The target is the regulatory protein ArsR from Candidatus Moranbacteria, or possibly one domain of it. The site approached here spans parts of two helices, the loop between them and neighbouring strands, and the binder is a nanobody (VHH).

Target sequence: MIDLCNFLKIISDKNRLKIICLLGNESLCVCKIFKSLNLSQKLTSHHLGQLKKAGILERKKRGSFAYYNLNKKILKEKSKLLNQLTR

Starting nanobody: QVQLQESGGGLVQAGGSLRLSCAVSGSLSGIRAVGWYRQAPGKQREFVASIFRRGRRIYRDSVKGRFTISRDNAKNTVYLQMNSLKPEDTAVYYCNAEVRESSGRIDIEHYWGQGTQVTVSS

A model of the two together, with the target as the first chain:
């Protein structure tokens, strides 16, 4: 469960958790993310980078903008591991 | 290939309300999101609110609880109900459509209306 522990550490940050909740099933450009969360662009980019490095987010260039979305496969895998803790 | 026509701007006292409308016409099948941005004099155009095809609504933090974005599919119109207006809300409000193009390598195009002025006096 080392991978689960690392995942939980990454998502325990308030701002990173807010980003995950904001994205949901949508792909959002960085401008919508930081304005919706009232964070600086620099702080938002830092958190997006941390989440992307952990595999929690995917980044795609769409036109001249960078868009982010959740990696549903990784989140499903971590959800399965969490469910095993209560069985 | 998408045209956007804003209406509903005007002058209002602080604490008042306005309802902006954005009529959407043209090639509608590729639209993924319609929303509102605003630009005050000397400032960059900034996100206000969006409604996605799937119904998800996202707001700039400073307008949460005061503004509501909605859509009337029968009229192909997106609304921004603005309540409890503040002088800080004074800006030109632009409707924006994000359209996924089916051809070429460009995935998303942005279309803009001409803007409608909202002025909130104290």
């Amino acid at each position: 469960m080392i991978d689960l522990c690392n995942f939980l550490k990454i998502i325990s940050d308030k701002n990173r958790l807010k980003i995950i909740c904001l994205l949901g099933n949508e792909s959002l450009c960085v401008c919508k993310i930081f304005k919706s969360l009232n964070l600086s662009q620099k702080l938002t980019s830092h958190h997006l980078g941390q989440l992307k490095k952990a595999g929690i987010l995917e980044r795609k260039k769409r036109g001249s903008f960078a868009y982010y979305n959740l990696n549903k496969k990784i989140l499903k895998e971590k959800s399965k591991l969490l469910n095993q803790l209560t069985r | 290939q998408v045209q956007l026509q804003e209406s509903g701007g005007g002058l209002v006292q602080a604490g008042g309300s306005l309802r902006l409308s954005c009529a959407v016409s043209g090639s509608l099948s590729g639209i993924r999101a319609v929303g509102w941005y605003r630009q005050a004099p000397g400032k960059q155009r900034e996100f206000v609110a969006s409604i996605f095809r799937r119904g998800r609504r996202i707001y700039r933090d400073s307008v949460k609880g005061r503004f509501t974005i909605s859509r009337d599919n029968a009229k192909n119109t997106v609304y921004l109900q603005m309540n409890s207006l503040k002088p800080e809300d004074t800006a030109v409000y632009y409707c924006n459509a994000e359209v996924r193009e089916s051809s070429g390598r460009i995935d998303i195009e942005h279309y803009w209306g001409q803007g409608t002025q909202v002025t909130v006096s104290s």

Numbering runs sequentially along each chain and follows no antibody scheme. Every structure is computed, and every statement about binding is inferred from those models rather than measured.

At the start, the nanobody's second binding loop, CDR2, meets the target around Cys21 to Leu28, Lys32 and Ser36. CDR1 reaches target Ser27, CDR3 lies against Arg62, Phe65 and Tyr67 on the target's strands, and framework residues gather near target Lys35. Each mutant is made from and compared with the best design so far, called the reference.

## Mutant 1: F52H

F52H is predicted to diminish binding. In the reference, Phe52 of CDR2 rests against Glu26 and Leu28 in the target loop. Histidine is smaller and more polar, so it may cover the leucine less well, although the mutant cannot be placed reliably enough to check.

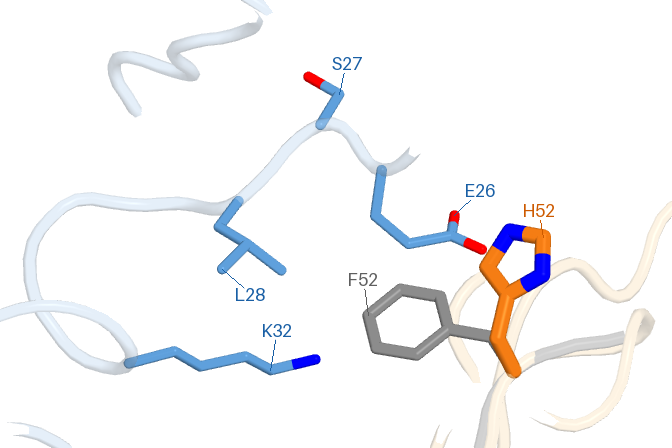
F52H is overlaid on the reference pose, with the old side chain gray, the new one orange and target Glu26, Ser27, Leu28 and Lys32 blue. Throughout, dashed lines are the polar contacts of just the one model drawn; some don't hold up in repeat predictions, and the text doesn't count them.

## Mutant 2: R56V

With R56V, the nanobody is predicted to bind more weakly. Arg56 in CDR2 hydrogen-bonds to the backbone of target Cys21, Leu22 and Leu23 at the end of a helix, where exposed carbonyls generally welcome a positively charged donor. Valine's short hydrocarbon side chain cannot make such bonds, which may be why no dependable complex emerges.

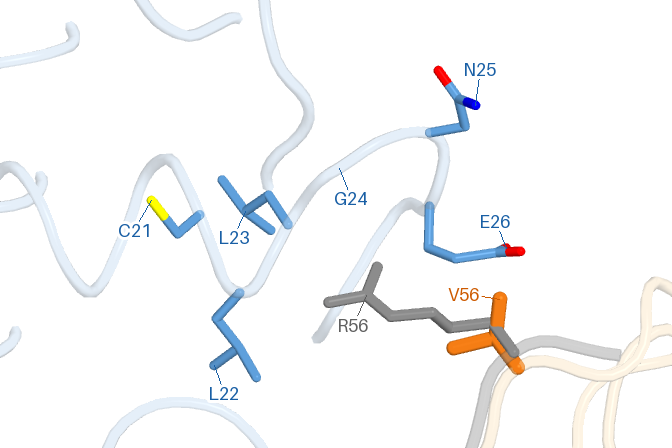
R56V is shown beside target Cys21 through Glu26.

## Mutant 3: A33Y

A33Y leaves predicted binding about the same and is not kept. Ala33 in CDR1 only grazes target Lys32, whereas tyrosine lies against it. Binder Phe47 shifts its packing from target Lys32 to Ser36, binder Glu46 loses its salt bridge to target Lys35, and binder Ile58 leaves target Leu28. The gains and losses may simply cancel.

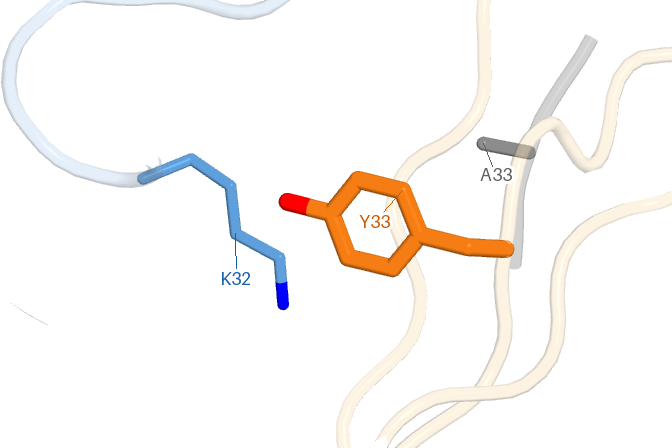
A33Y appears with target Lys32.

## Mutant 4: F52S

F52S comes out behind in the prediction. Serine removes the ring that covers target Glu26 and Leu28, and the binder's placement becomes uncertain. Together with the histidine result, this suggests that the loop needs a broad, largely nonpolar surface opposite it.

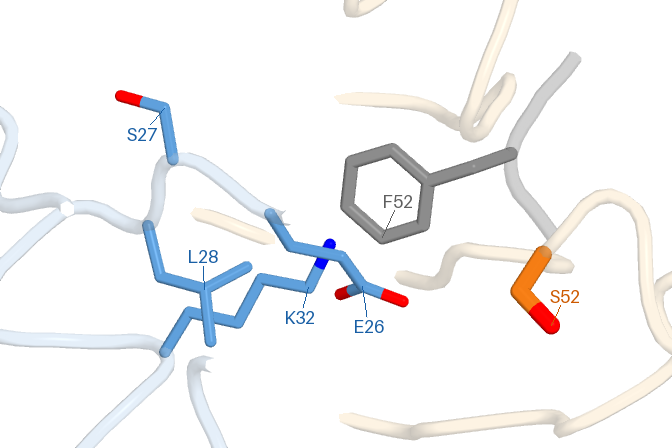
F52S is drawn with target Glu26, Ser27, Leu28 and Lys32.

## Mutant 5: F52Y/E101R/H110N

F52Y/E101R/H110N is expected to enhance affinity greatly and becomes the reference. Tyr52 preserves the packing against target Glu26 and Leu28 and adds a hydrogen bond to Lys32. In CDR3, Asn110 touches target Phe65 and hydrogen-bonds to Tyr67, just as histidine does, while position 101 has no consistent partner before or after. Binder Arg56 loses its bond to target Cys21, and binder Ile58 its contact with target Leu22. The tyrosine hydroxyl is a tempting explanation, but no single mutation can be credited when three arrive together.

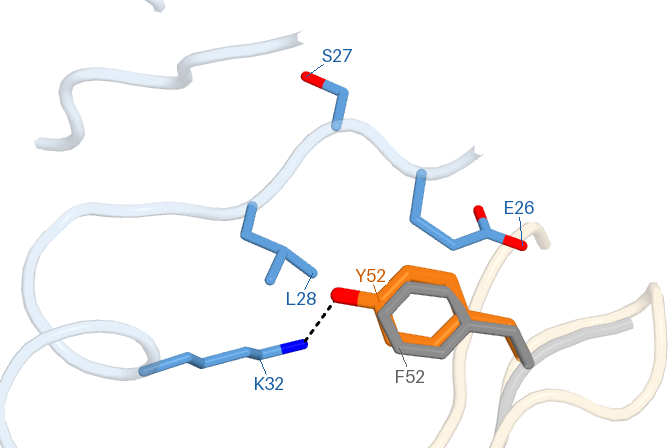
F52Y is shown among target Glu26, Ser27, Leu28 and Lys32.

## Mutant 6: Y52H

The Y52H mutant is predicted to bind far worse. Tyr52 both covers target Glu26 and Leu28 and reaches Lys32, and the shorter histidine probably cannot do both jobs. The model offers no trustworthy arrangement, as with the earlier histidine here.

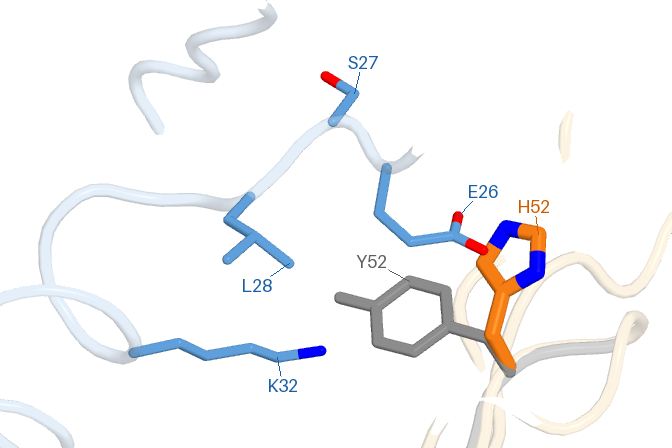
Y52H is overlaid on the reference pose near target Glu26, Ser27, Leu28 and Lys32.

## Mutant 7: R56E

R56E is expected to reduce affinity sharply. In this reference, Arg56 donates hydrogen bonds to the backbone of target Leu22 and Leu23. Glutamate would bring negatively charged acceptors toward carbonyl oxygens, a plausible mismatch, though the resulting complex is too uncertain to inspect.

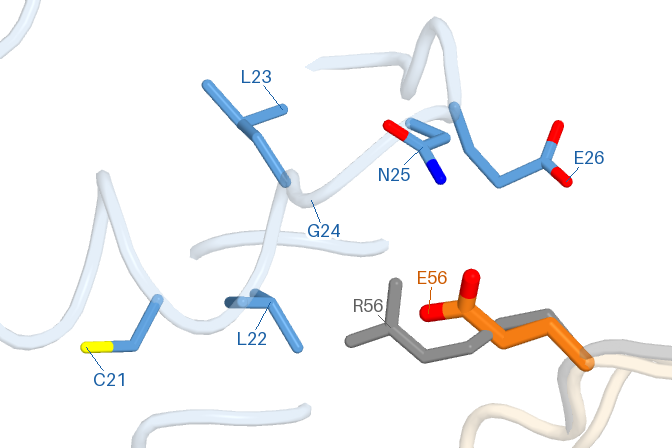
R56E is laid onto the reference pose beside target Cys21 through Glu26.

## Mutant 8: N110L

N110L comes out far behind in the prediction. Asn110 sits against target Phe65 and hydrogen-bonds to Tyr67, whereas the leucine mutant has no well-defined binding mode. Leucine is similar in size, but its side chain cannot hydrogen-bond. Since histidine and asparagine both make that bond, polarity seems important even beside these aromatic rings.

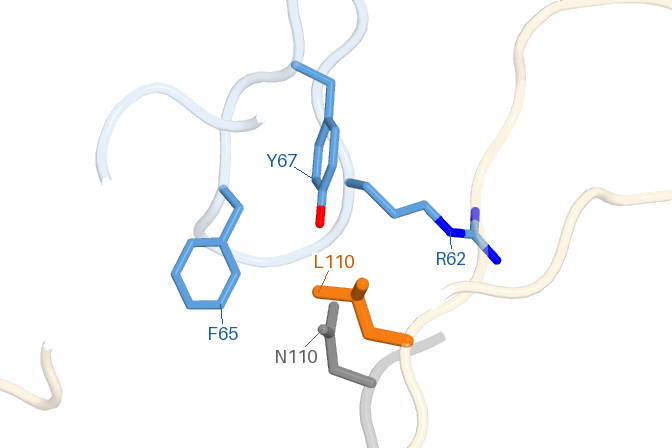
N110L appears with target Arg62, Phe65 and Tyr67.

## Mutant 9: R56F

Binding is predicted to diminish greatly with R56F. Phenylalanine offers bulk but no donor to replace arginine's bonds to the backbone of target Leu22 and Leu23, and the binder is again poorly placed. Small nonpolar, acidic and aromatic replacements all point to a need for arginine's reach and chemistry.

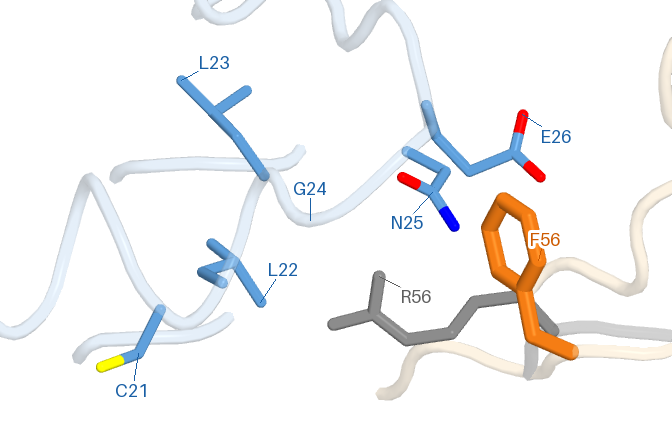
R56F is superimposed on the reference pose next to target Cys21 through Glu26.

## Mutant 10: D107G

D107G is expected to reduce affinity. Asp107 in CDR3 lies against target Arg62 and forms a salt bridge with it. With glycine, the binder adopts a different pose in which this position merely brushes target Cys21. Losing the charge pair, loosening the loop, or both could account for the shift.

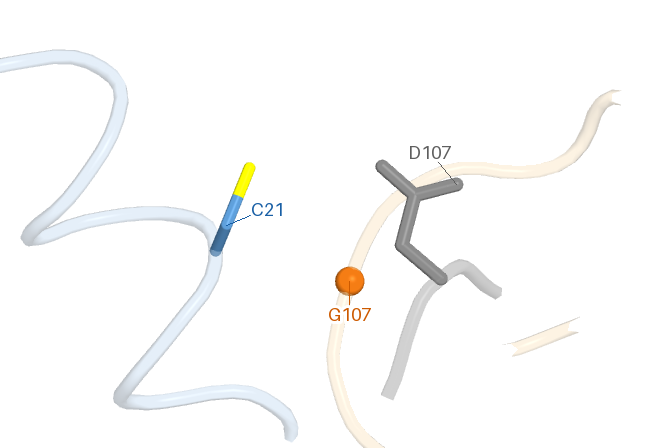
D107G is shown near target Cys21, with the old binder laid onto the new pose.

## Mutant 11: S102G/I106L

S102G/I106L is predicted to boost binding, and both mutations are carried forward. Neither original CDR3 residue has a lasting target contact, nor does Gly102, but Leu106 reaches target Lys60. Binder Trp112 also gains contact with target Phe65, while binder Ile108 loses target Arg62. Leucine's branching may fit the lysine's hydrocarbon stem better, or glycine may help the loop turn; their contributions are not separated.

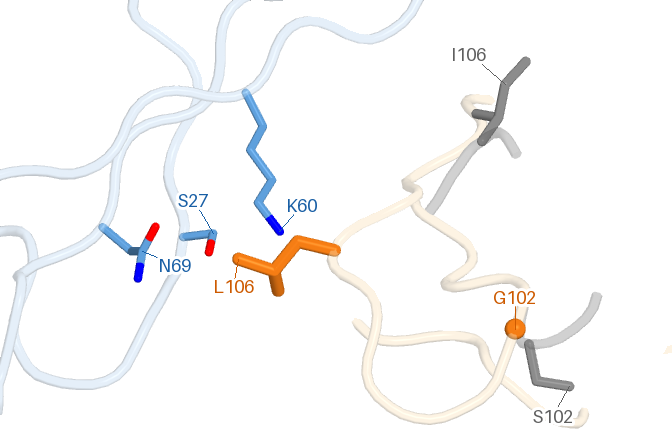
S102G/I106L is drawn with target Ser27, Lys60 and Asn69, the old binder overlaid on the new pose.

## Mutant 12: Y52F/R101L/N110H

The Y52F/R101L/N110H mutant is predicted to bind more weakly. Phe52 still covers target Glu26 and Leu28 but lacks the hydrogen bond to Lys32. His110 retains the contacts with target Phe65 and Tyr67, and position 101 remains without a steady partner. The missing hydroxyl fits the decline, though either accompanying mutation could contribute.

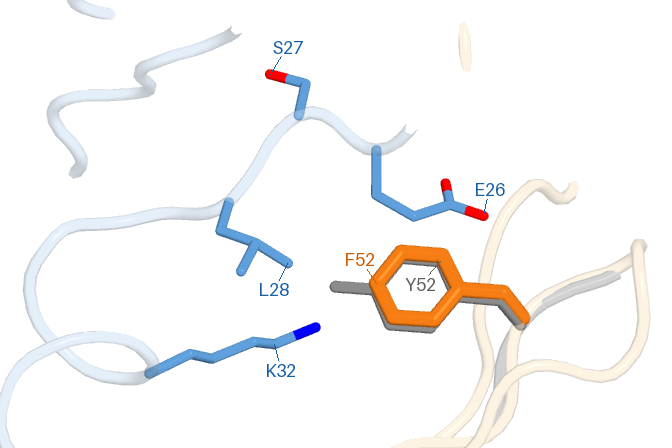
Y52F is shown with target Glu26, Ser27, Leu28 and Lys32.

## Mutant 13: R105P

R105P comes out behind in the prediction. Arg105 in CDR3 has no persistent contact in this reference, whereas Pro105 makes a backbone hydrogen bond to target Ser27, and binder Leu106 gains target Tyr68. These added contacts do not explain the decline.

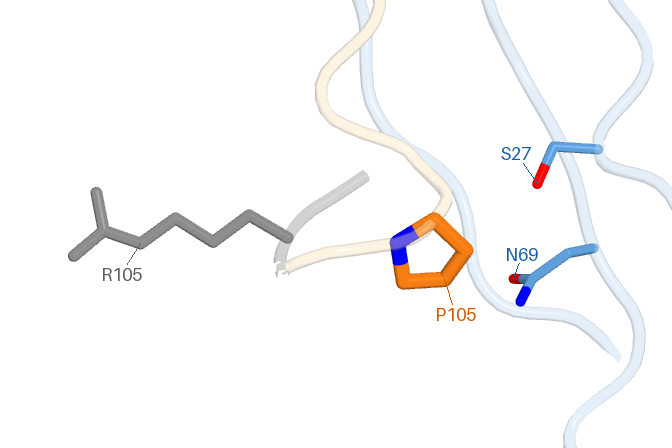
R105P appears near target Ser27 and Asn69, with the old binder laid onto the new pose.

## Mutant 14: G104S

With G104S, the nanobody is predicted to bind more tightly, making this the new reference. Neither glycine nor serine consistently touches the target, but nearby binder Leu106 now meets target Tyr68. That contact also appears with R105P, so it is not a sufficient explanation. Serine may instead bias CDR3 toward a useful shape.

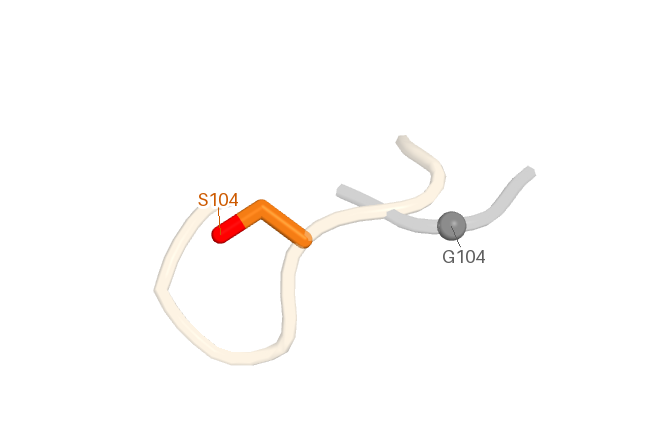
G104S is shown with the old binder on the new pose and no target residue close enough to draw.

## Mutant 15: R32G

R32G is expected to enhance affinity and is kept. Binder Arg32 in CDR1 forms a salt bridge with target Glu26, lies against Ser27 and hydrogen-bonds to its backbone. Glycine gives up all of this, while binder Arg56 regains its bond to target Cys21. Removing a long side chain may let neighbouring loops settle, but the contacts alone leave the benefit unclear. Even an attractive-looking salt bridge can be dispensable.

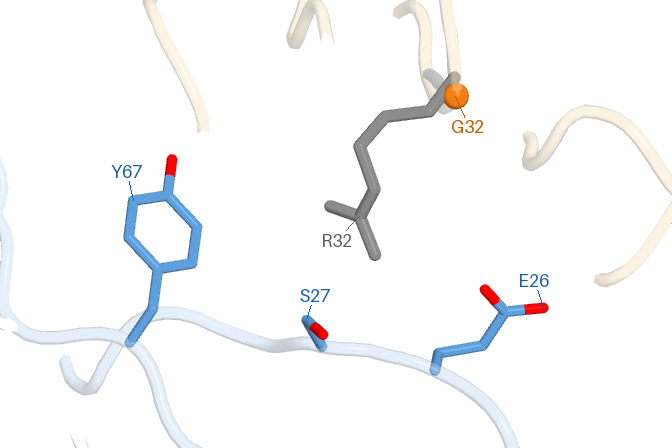
R32G is drawn with target Glu26, Ser27 and Tyr67.

## Mutant 16: R56Q/R105N/I108D

R56Q/R105N/I108D is predicted to diminish binding severely. In the reference, Arg56 bonds to the backbone of target Cys21 through Leu23, and Ile108 rests on target Tyr67. Binder Arg105 is by now engaged too, hydrogen-bonding to target Asn25 and Ser27 and touching Asn69. The mutant cannot be positioned with confidence. It shortens and neutralizes two arginines and puts a charge at a nonpolar contact, any of which could be costly.

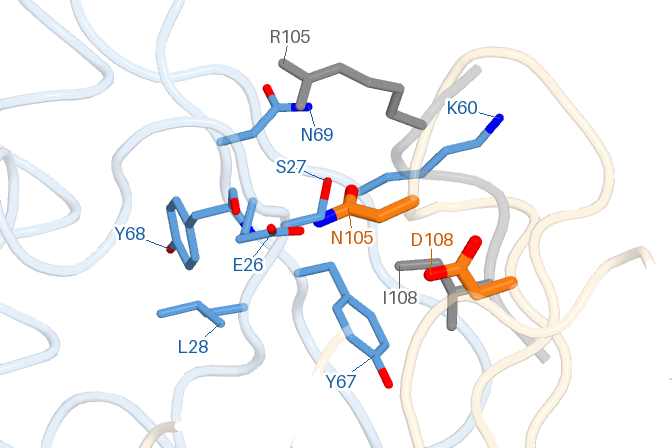
R105N/I108D is overlaid on the reference pose with target Glu26 through Leu28, Lys60 and Tyr67 through Asn69.

## Mutant 17: Y52F/N110H

The Y52F/N110H mutant is predicted to bind worse. Phe52 again keeps its packing but loses the bond to target Lys32. His110 preserves asparagine's contacts and adds packing against target Tyr67, while binder Ile58 trades target Leu22 for Lys32. Because binder Arg101 is unchanged this time, the result supports Tyr52 and Asn110 as a pair, without showing which matters more.

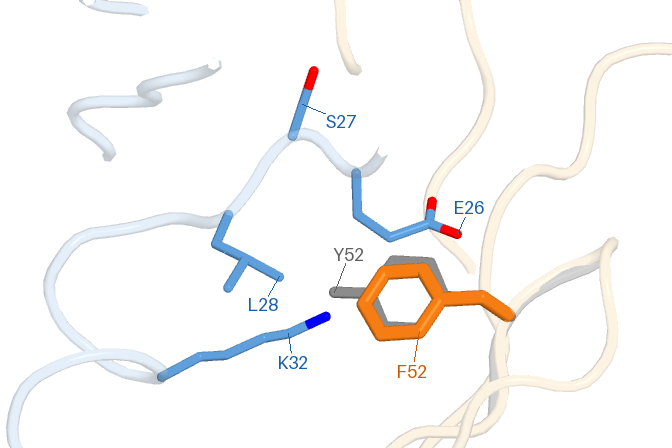
Y52F appears beside target Glu26, Ser27, Leu28 and Lys32.

## Mutant 18: L106Y/I108T

L106Y/I108T comes out far behind in the prediction. Leu106 now nestles among target Glu58, Arg59, Lys60, Tyr67, Tyr68 and Asn69, whereas tyrosine touches only Ser27 and Asn69. Thr108 keeps isoleucine's contact with target Tyr67. Binder Glu98 loses its hydrogen bond to that tyrosine, and binder Arg105 loses target Ser27 and Asn69. The larger ring may not fit the leucine's niche, although the more polar threonine could share responsibility.

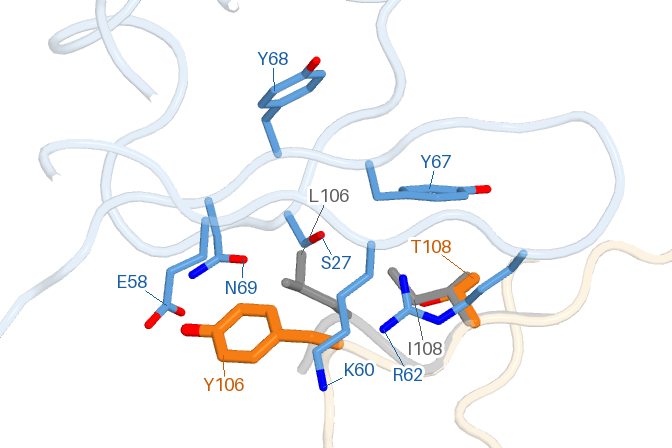
L106Y/I108T is shown with target Ser27, Glu58, Lys60, Arg62 and Tyr67 through Asn69.

## The final design

The best design is mutant 15, which carries R32G/F52Y/E101R/S102G/G104S/I106L/H110N. It is predicted to bind far better than the starting nanobody, and its interface is modelled with confidence.

Final nanobody: QVQLQESGGGLVQAGGSLRLSCAVSGSLSGIGAVGWYRQAPGKQREFVASIYRRGRRIYRDSVKGRFTISRDNAKNTVYLQMNSLKPEDTAVYYCNAEVRRGSSRLDIENYWGQGTQVTVSS

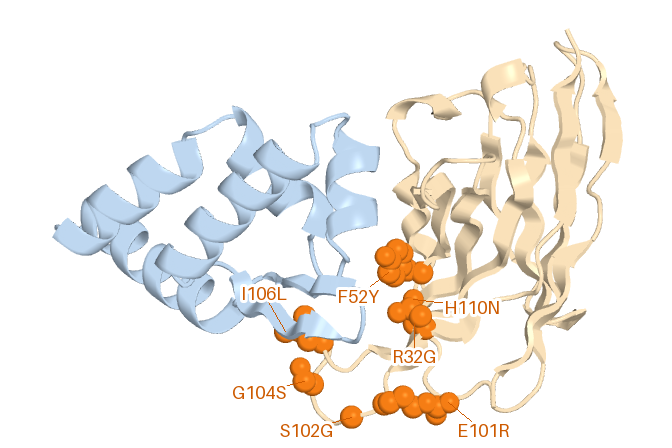
The whole final complex shows the target in pale blue, the binder in pale orange and side chains that differ from the start as orange spheres.

## What this target wants

In CDR2, the predictions favor arginine at 56, a long, positive donor for the target backbone at Cys21 through Leu23. At 52 they favor tyrosine, whose ring covers target Glu26 and Leu28 while its hydroxyl joins binder Ser50 and Glu98 around target Lys32.

In CDR3, they favor a polar residue at 110 to bond with target Tyr67, and aspartate at 107 to pair with target Lys60 and Arg62. Aliphatic Leu106 and Ile108 suit the target's strands, although neither is varied alone. Binder Gly32 and Ser104 help without steady contacts, presumably through loop shape. Framework Glu46, Phe47 and Asp61 engage target Lys35, but their importance is untested.

The predictions argue against replacing binder Arg56, placing histidine or serine at 52, or introducing proline at 105, glycine at 107 or leucine at 110. They also disfavor combining tyrosine at 106 with threonine at 108.